# Side-chain swaps in a nanobody against a phage-like protein

The starting design was a 126-residue nanobody (VHH), modelled against a largely helical surface of a phage-like protein from Enterobacterales.

Target sequence: MAATAINFKHKPFDPTKKHIRINEVREMVWRSTSWIYAEMKKGNFPASVKISPCLCVWRTEDVENYLIETAKRIGSGVVEGASK

Starting nanobody: EVQLVESGGGVVQPGGSLRLSCAASGFTIRLVIMYWYRQAAGIERELIASITATGRTNYVDSVKGRFTISRDNSENTMYLQMNSLRAEDTGLYYCAKLYPRPDLDGDGGDPFKAVWGQGTLVTVSS

This is the structural model for those sequences.
Amino acid sequence: MAATAINFKHKPFDPTKKHIRINEVREMVWRSTSWIYAEMKKGNFPASVKISPCLCVWRTEDVENYLIETAKRIGSGVVEGASK
Amino acid sequence: EVQLVESGGGVVQPGGSLRLSCAASGFTIRLVIMYWYRQAAGIERELIASITATGRTNYVDSVKGRFTISRDNSENTMYLQMNSLRAEDTGLYYCAKLYPRPDLDGDGGDPFKAVWGQGTLVTVSS
């Protein structure tokens, strides 16, 4: 019941949500499911937690920390020649 | 169109305080991670603070305890309160929103693209 009351397609991001599923992860990182699992395999993306045989979740904090760590590297990457 | 405008910079003496503002348009600041960076002359841009959609904050050690990031969702504006300013805090301060870049060529290259404001200058001098 409570899980069905939370429909991510009809609501904005819930800032109190501690765990997120693949669709929310995709919205946060804007990457395909295939990319996410490939990067997890390489150790470059936070691992999911298997709650049940059919349910994997990520800690929201882990995905946020991934993005923040990436943000540190972007700032230090002077060039990227990405002058526009 | 996503746009960020920083303001609130100025000249202060060591030990002084400033509050920077980052007005956002084209997106809802509450729903994303927002970042403050600074850049001293001749140095790379450095991430100094971030605030997540859940309100969790992170700071680099050199500003921890002195700087506080916050946001006002009703005005779609982020703030950086800077206290106990020191000469090494001098620089251009930028707010940023990071976009994940689409994976155009497989394994990734540069995974994110930043939208920057124009920067606001903070000068701490005796």

Residues are numbered sequentially along each chain, not by an antibody scheme. All structures and changes in binding were computed predictions, with nothing measured at the bench.

The binder lay along a target helix running from about E61 to S76. Near one end, R56 in the binder's CDR2 loop formed a salt bridge with target E64. Binder I33 and Y35 in CDR1, with L98 and F112 in CDR3, covered the mostly hydrophobic middle, while framework residues met the far end. CDR3 also reached a target loop at W30 and R31.

## 1. L31Y

Swapping this CDR1 leucine for tyrosine left the ranking essentially unchanged. The leucine had no lasting partner, whereas the ring rested against target P12 and P15, and binder W116 picked up target I74. The added contacts brought no clear advantage, so the starting design remained the parent sequence.

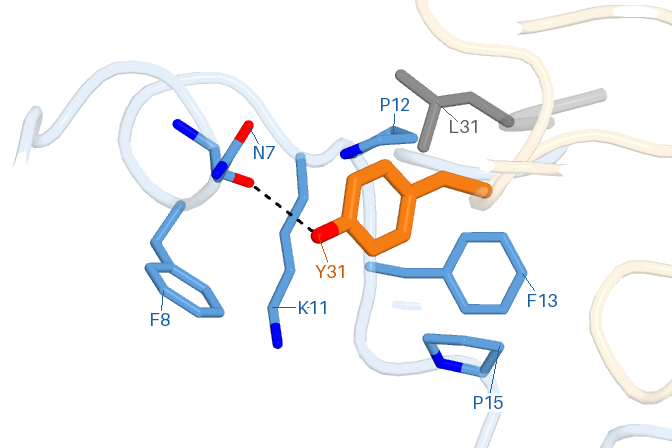
L31Y is shown with the old side chain in gray, the new one in orange and target residues, including P12, F13 and P15, in blue. Only one of the repeated predictions is pictured each time, with dashes for its possible hydrogen bonds; only those that persist from model to model count as bonds in the text.

## 2. L31R

With arginine at the same position, the modelled interaction became much stronger. The contacts did not explain why: like leucine, arginine held no consistent contact with the target. Binder P102 left target W30, and binder W116 gained target I74, but that gain had also accompanied tyrosine. L31R was carried forward in the new parent sequence.

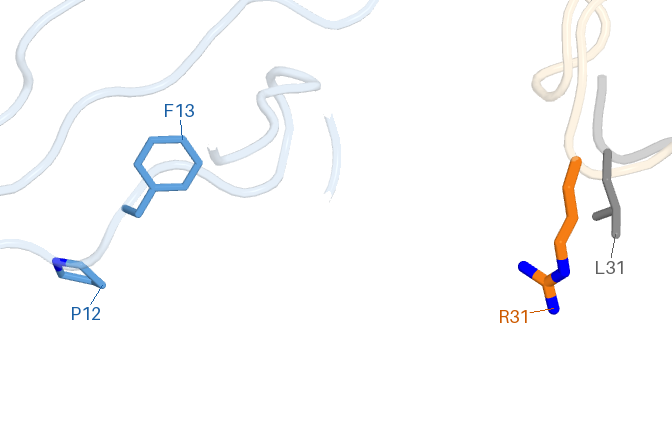
L31R is shown with target P12 and F13.

## 3. R56P, N58H and P100L

This variant, with two swaps in CDR2 and one in CDR3, ranked far worse. In the parent sequence, R56 paired with target E64 and hydrogen-bonded to N65, binder N58 grazed target I68, and binder P100 lay against target W30. The variant could not be placed reliably on the target. Proline cannot reproduce arginine's polar bonds, a plausible cost, but no swap was isolated.

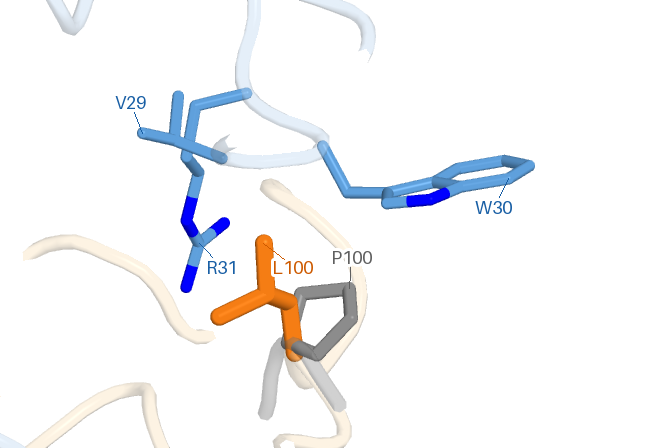
P100L appears with target V29, W30 and R31.

## 4. Y35F, L98F and F112Y

Together, these swaps in CDR1 and CDR3 weakened the modelled interaction. Lacking a hydroxyl, binder F35 lost the hydrogen bond to the backbone of target L67. The bulkier F98 added target I74, while Y112 bonded to the backbone of target V29 but left Y66 and L67. Binder I33 also lost target E64. Either the missing hydroxyl or crowding could have been responsible.

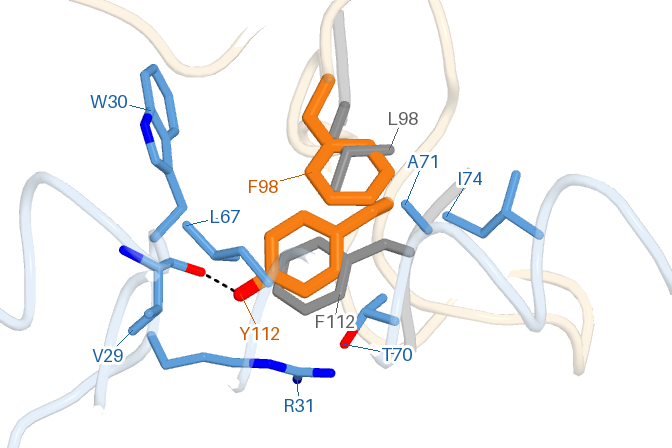
F112Y and L98F are drawn among target V29, L67, T70, A71 and I74.

## 5. F112Y

On its own, F112Y ranked about level with the parent sequence and was not kept. Tyrosine preserved phenylalanine's packing against target V29, Y66, L67 and T70, adding W30 and a hydrogen bond to the V29 backbone. Elsewhere, binder T54 met target P15, and binder R56 formed a salt bridge with target E61. This suggested that the previous setback involved Y35F or L98F.

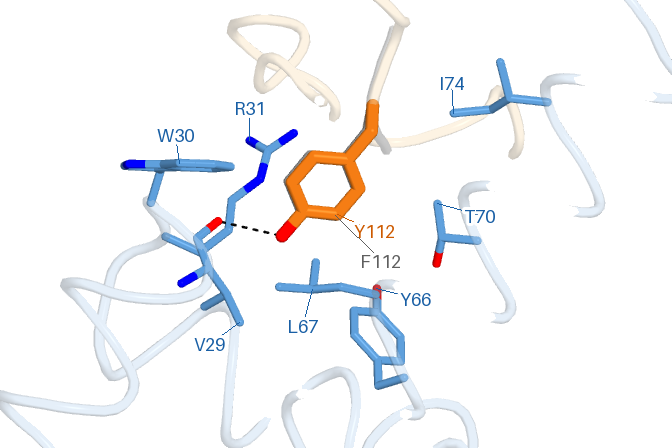
F112Y is shown amid target V29, W30, Y66, L67 and T70.

## 6. F112L

Leucine at this CDR3 position made the modelled interaction much weaker. It kept target L67 and T70 and reached I74, but gave up V29 and Y66. The binder shifted, and its Y35 lost the bond to the target backbone. Since both phenylalanine and tyrosine were tolerated, an aromatic ring probably helped span the gap between the target's loop and helix.

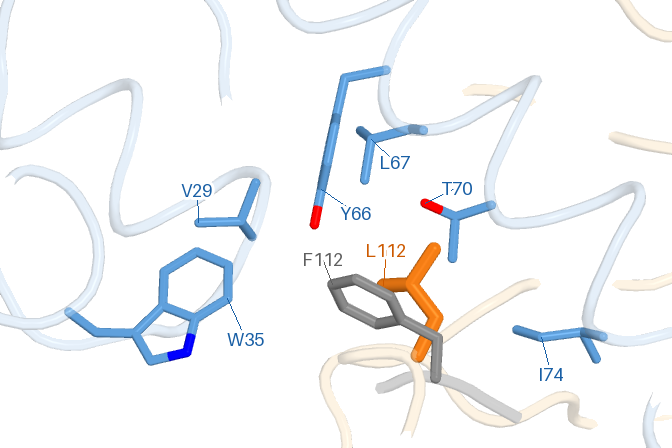
F112L appears with target V29, Y66, L67, T70 and I74.

## 7. R56Y

Replacing the CDR2 arginine with tyrosine gave a far worse ranking. The salt bridge to target E64 and hydrogen bond to N65 vanished, leaving a ring that only brushed E64. Binder Y35 and L98 also lost some packing. This acidic end of the helix seemed to favor a long, positively charged partner.

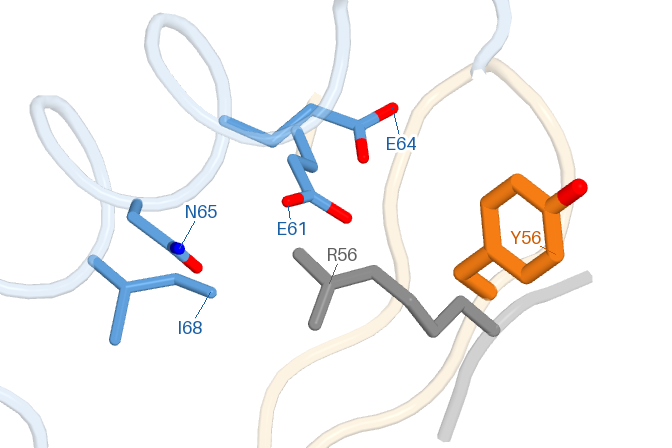
R56Y is drawn with target E61, E64, N65 and I68.

## 8. T54S, G109P and F112Y

The modelled interaction grew stronger with this combination, which became the parent sequence. In CDR2, position 54 traded target K18 for P15. In CDR3, Y112 again added target W30 and the V29 backbone bond, while P109, like the glycine before it, had no stable partner. Binder R31 now met target F13, and binder R45 lay against target G75 and V78.

Proline restricts the backbone and may have steadied CDR3. However, F112Y alone had been neutral and the other swaps were not separated, so the gain belonged to the set.

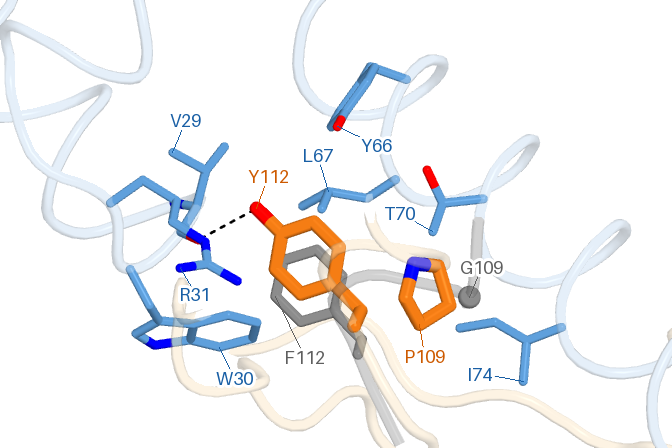
F112Y and G109P are shown with target V29, W30, Y66, L67 and T70.

## 9. L98V

Shortening this CDR3 leucine to valine ranked far worse than the new parent sequence. Leucine had covered target L67, T70 and A71, whereas valine met only I74. The binder moved, shedding contacts through its R31, Y37 and R45. Both side chains are hydrophobic, so reach and shape were the likely issue.

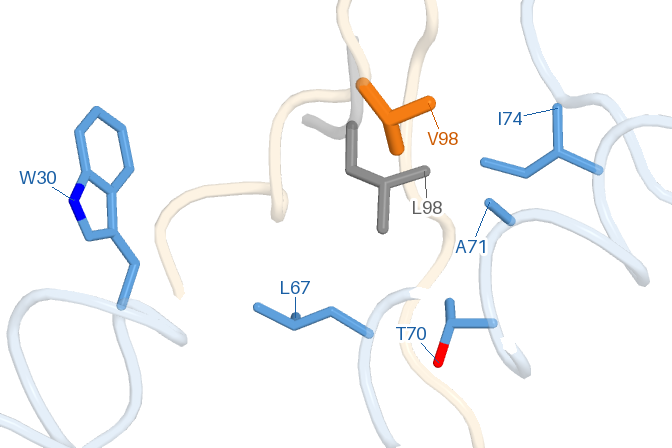
L98V appears with target L67, T70, A71 and I74.

## 10. I33H, R56N and D110E

One swap in each CDR produced a weaker modelled interaction. Binder I33 had touched target E64, L67 and I68, but histidine retained only L67. Binder N56 offered a hydrogen bond to target E64 in place of arginine's wider network. Binder E110 turned a glancing contact with target R73 into a salt bridge, apparently too little to offset the losses.

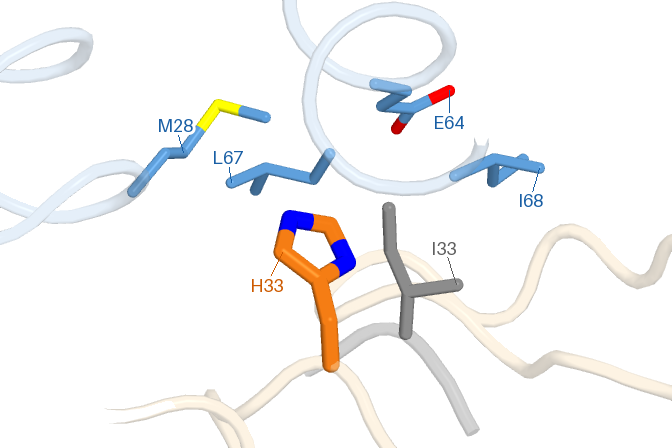
I33H is drawn with target M28, E64, L67 and I68.

## 11. I33L

Exchanging this CDR1 isoleucine for its isomer leucine worsened the ranking. Contact with target E64 and L67 survived, but I68 was lost, and binder R31, S54 and Y112 each gave up some packing. Isoleucine branches closer to the backbone, a shape that may have fitted the helix more snugly.

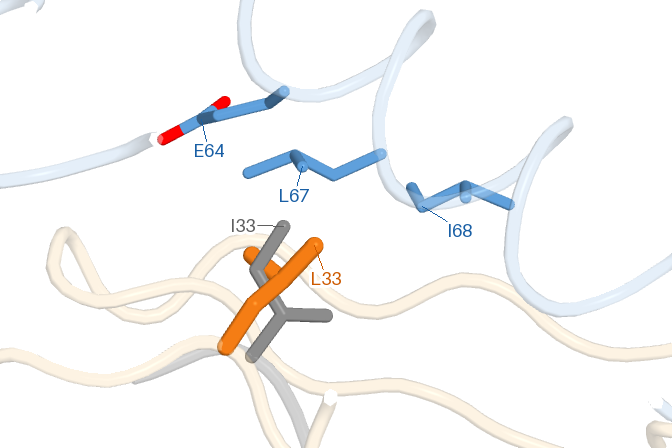
I33L is shown beside target E64, L67 and I68.

## 12. I33E, Y35R and R56K

These swaps in CDR1 and CDR2 ranked far worse, and no dependable binding arrangement emerged. Binder I33 and Y35 had covered hydrophobic surface around target L67, I68 and A71, where burying charges would probably be costly. Lysine kept the charge of binder R56 but lacked its forked hydrogen-bonding tip. The individual effects could not be separated.

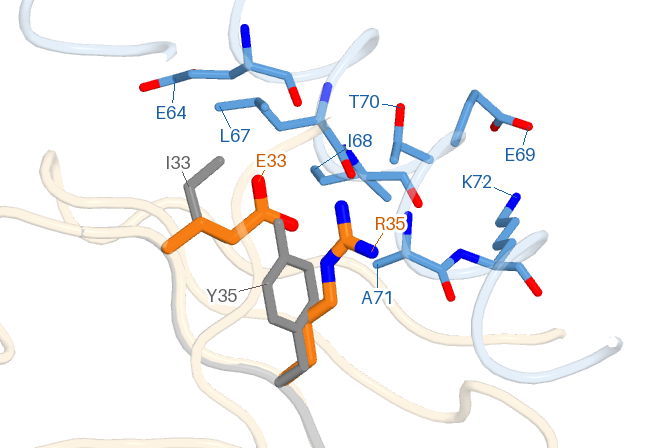
Y35R and I33E, laid onto the earlier design's pose, appear with target E64, L67, I68 and A71.

## 13. Y35W

The modelled interaction weakened sharply when this CDR1 tyrosine became tryptophan. The larger ring touched target L67, I68 and A71 but lost the hydrogen bond to the L67 backbone. The binder settled differently, gaining contacts that included a salt bridge from its D107 to target K42, while its L98 left target L67. Tyrosine's size and hydroxyl seemed to suit this site better.

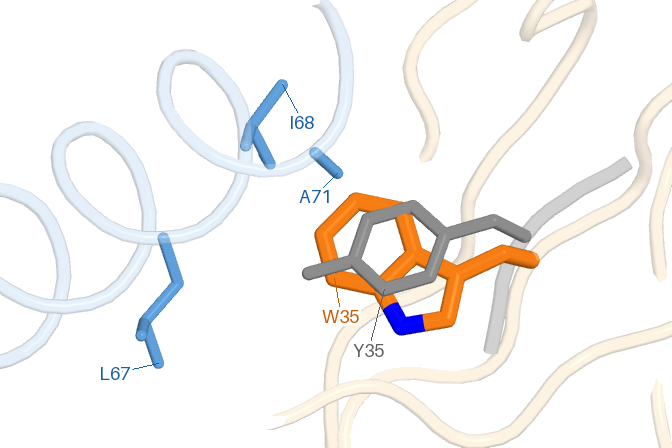
Binder swap Y35W is drawn with target L67, I68 and A71.

## 14. D103F

Putting phenylalanine in place of this CDR3 aspartate made no real difference to the ranking. Aspartate had only skimmed target R31 and W35, and the ring merely skimmed target R31. The position appeared peripheral, and the parent sequence stayed as it was.

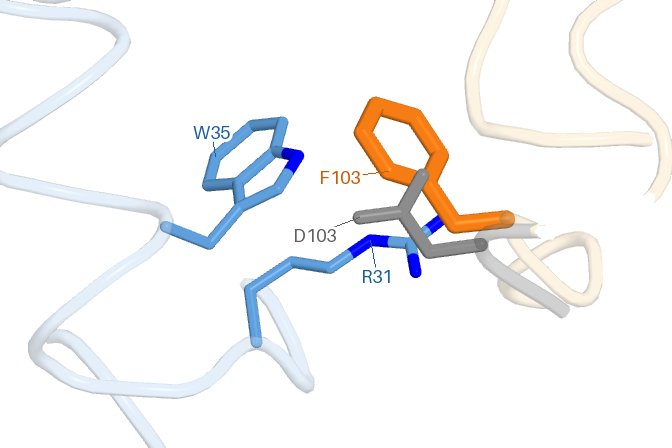
D103F is shown with target R31 and W35.

## 15. R31S, R101D and Y112F

A much weaker modelled interaction followed these swaps in CDR1 and CDR3. Binder S31 scarcely reached target F13, where arginine had packed. Binder D101 lost the backbone hydrogen bond to target R31, and binder F112 lost both target W30 and the V29 bond. The nanobody also shifted. Removing two arginines and adding an aspartate made it more negative, which may have contributed, though no single cause was established.

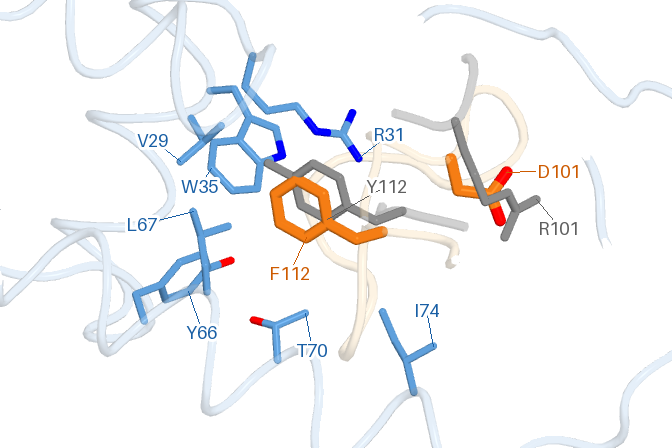
Y112F and R101D appear with target V29, R31, W35, Y66 and L67.

## 16. D103V

With valine at position 103, the modelled interaction held about steady. Valine packed against target W35, which aspartate had hardly reached, and binder R31 gained a salt bridge to target E27. As with phenylalanine, a hydrophobic residue at this edge offered no clear benefit, and the swap was not retained.

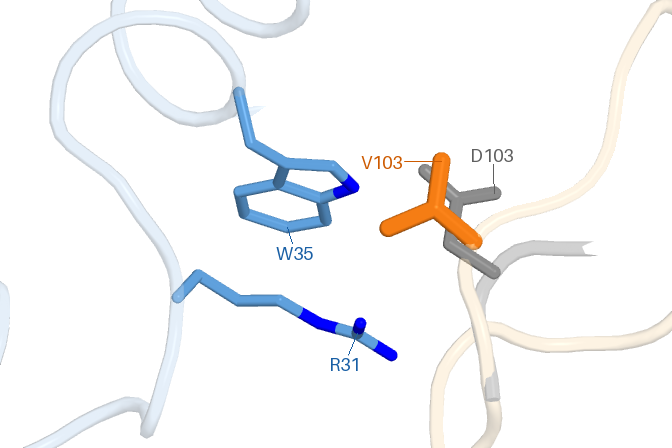
D103V is drawn with target R31 and W35.

## 17. P100D

The variant with aspartate in place of this CDR3 proline ranked worse. Both residues lay against target W30, but the binder repositioned, and its R45, P111 and Y112 lost target V78, W35 and Y66, respectively. Proline may have supplied both a useful loop shape and a nonpolar face for the tryptophan ring.

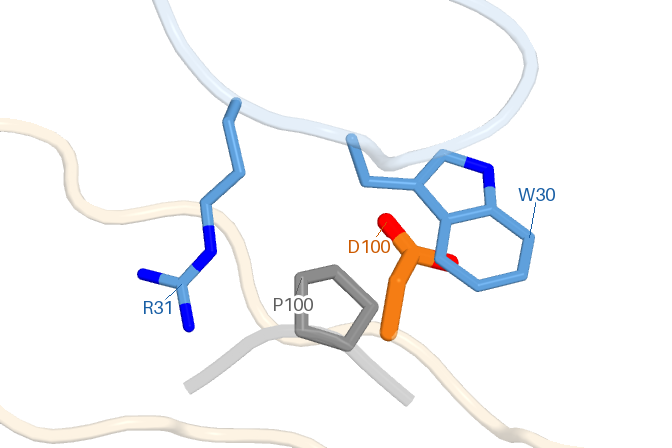
P100D is shown with target W30 and R31.

## 18. R31L, S54A and R101I

These swaps across the three CDRs left the modelled interaction weaker. Binder L31 gave up target F13 for a faint touch on P12, while binder A54 kept serine's contact with target P15. Binder I101 lost the backbone hydrogen bond to target R31, and binder R45 and Y112 lost some packing. The contacts pointed toward the two arginine swaps, without proving either responsible.

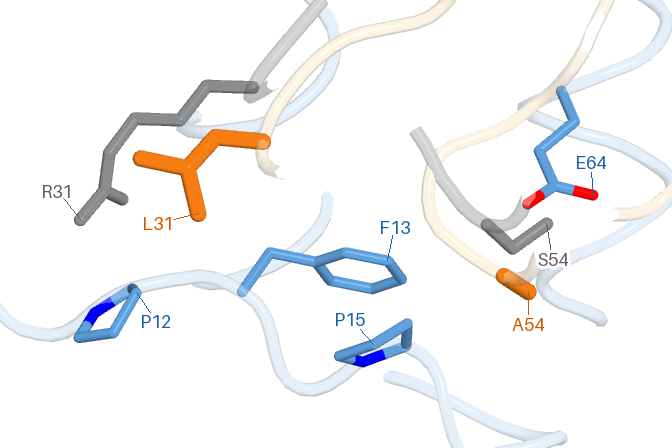
S54A and R31L appear with target P12, F13, P15 and E64.

## The resulting design and its interface

The best design overall was variant 8, carrying L31R, T54S, G109P and F112Y. It ranked far better than the starting nanobody, and its interface was predicted with confidence.

Final nanobody: EVQLVESGGGVVQPGGSLRLSCAASGFTIRRVIMYWYRQAAGIERELIASITASGRTNYVDSVKGRFTISRDNSENTMYLQMNSLRAEDTGLYYCAKLYPRPDLDGDGPDPYKAVWGQGTLVTVSS

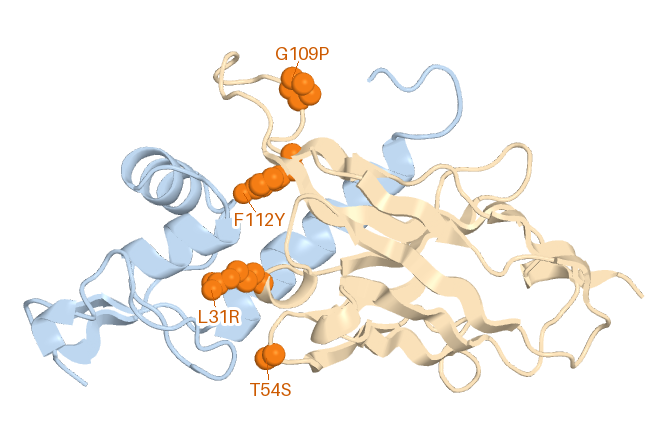
The whole final complex is shown with the target in pale blue, the binder in pale orange and side chains that differ from the start as orange spheres.

The predictions favored a close fit to the hydrophobic middle of the target helix. On the binder, that meant isoleucine at 33, tyrosine at 35 with its bond to the target backbone, leucine at 98, and an aromatic ring at 112 reaching from the helix to target V29. Arginine at binder position 56 suited the polar patch at target E61, E64 and N65. Binder P100, R101 and P111 held the target loop at W30 and R31, while framework residues such as Y37, R45 and W116 covered the far end of the helix.

The predicted gains came with this core largely preserved, from arginine at binder position 31 and from S54, P109 and Y112 as a group. Binder position 103 tolerated both hydrophobic swaps without benefit. The predictions disfavored shrinking or reshaping the core side chains and replacing binder R56 or P100, along with combinations that put charges against the hydrophobic patch or removed the binder's arginines at 31 and 101.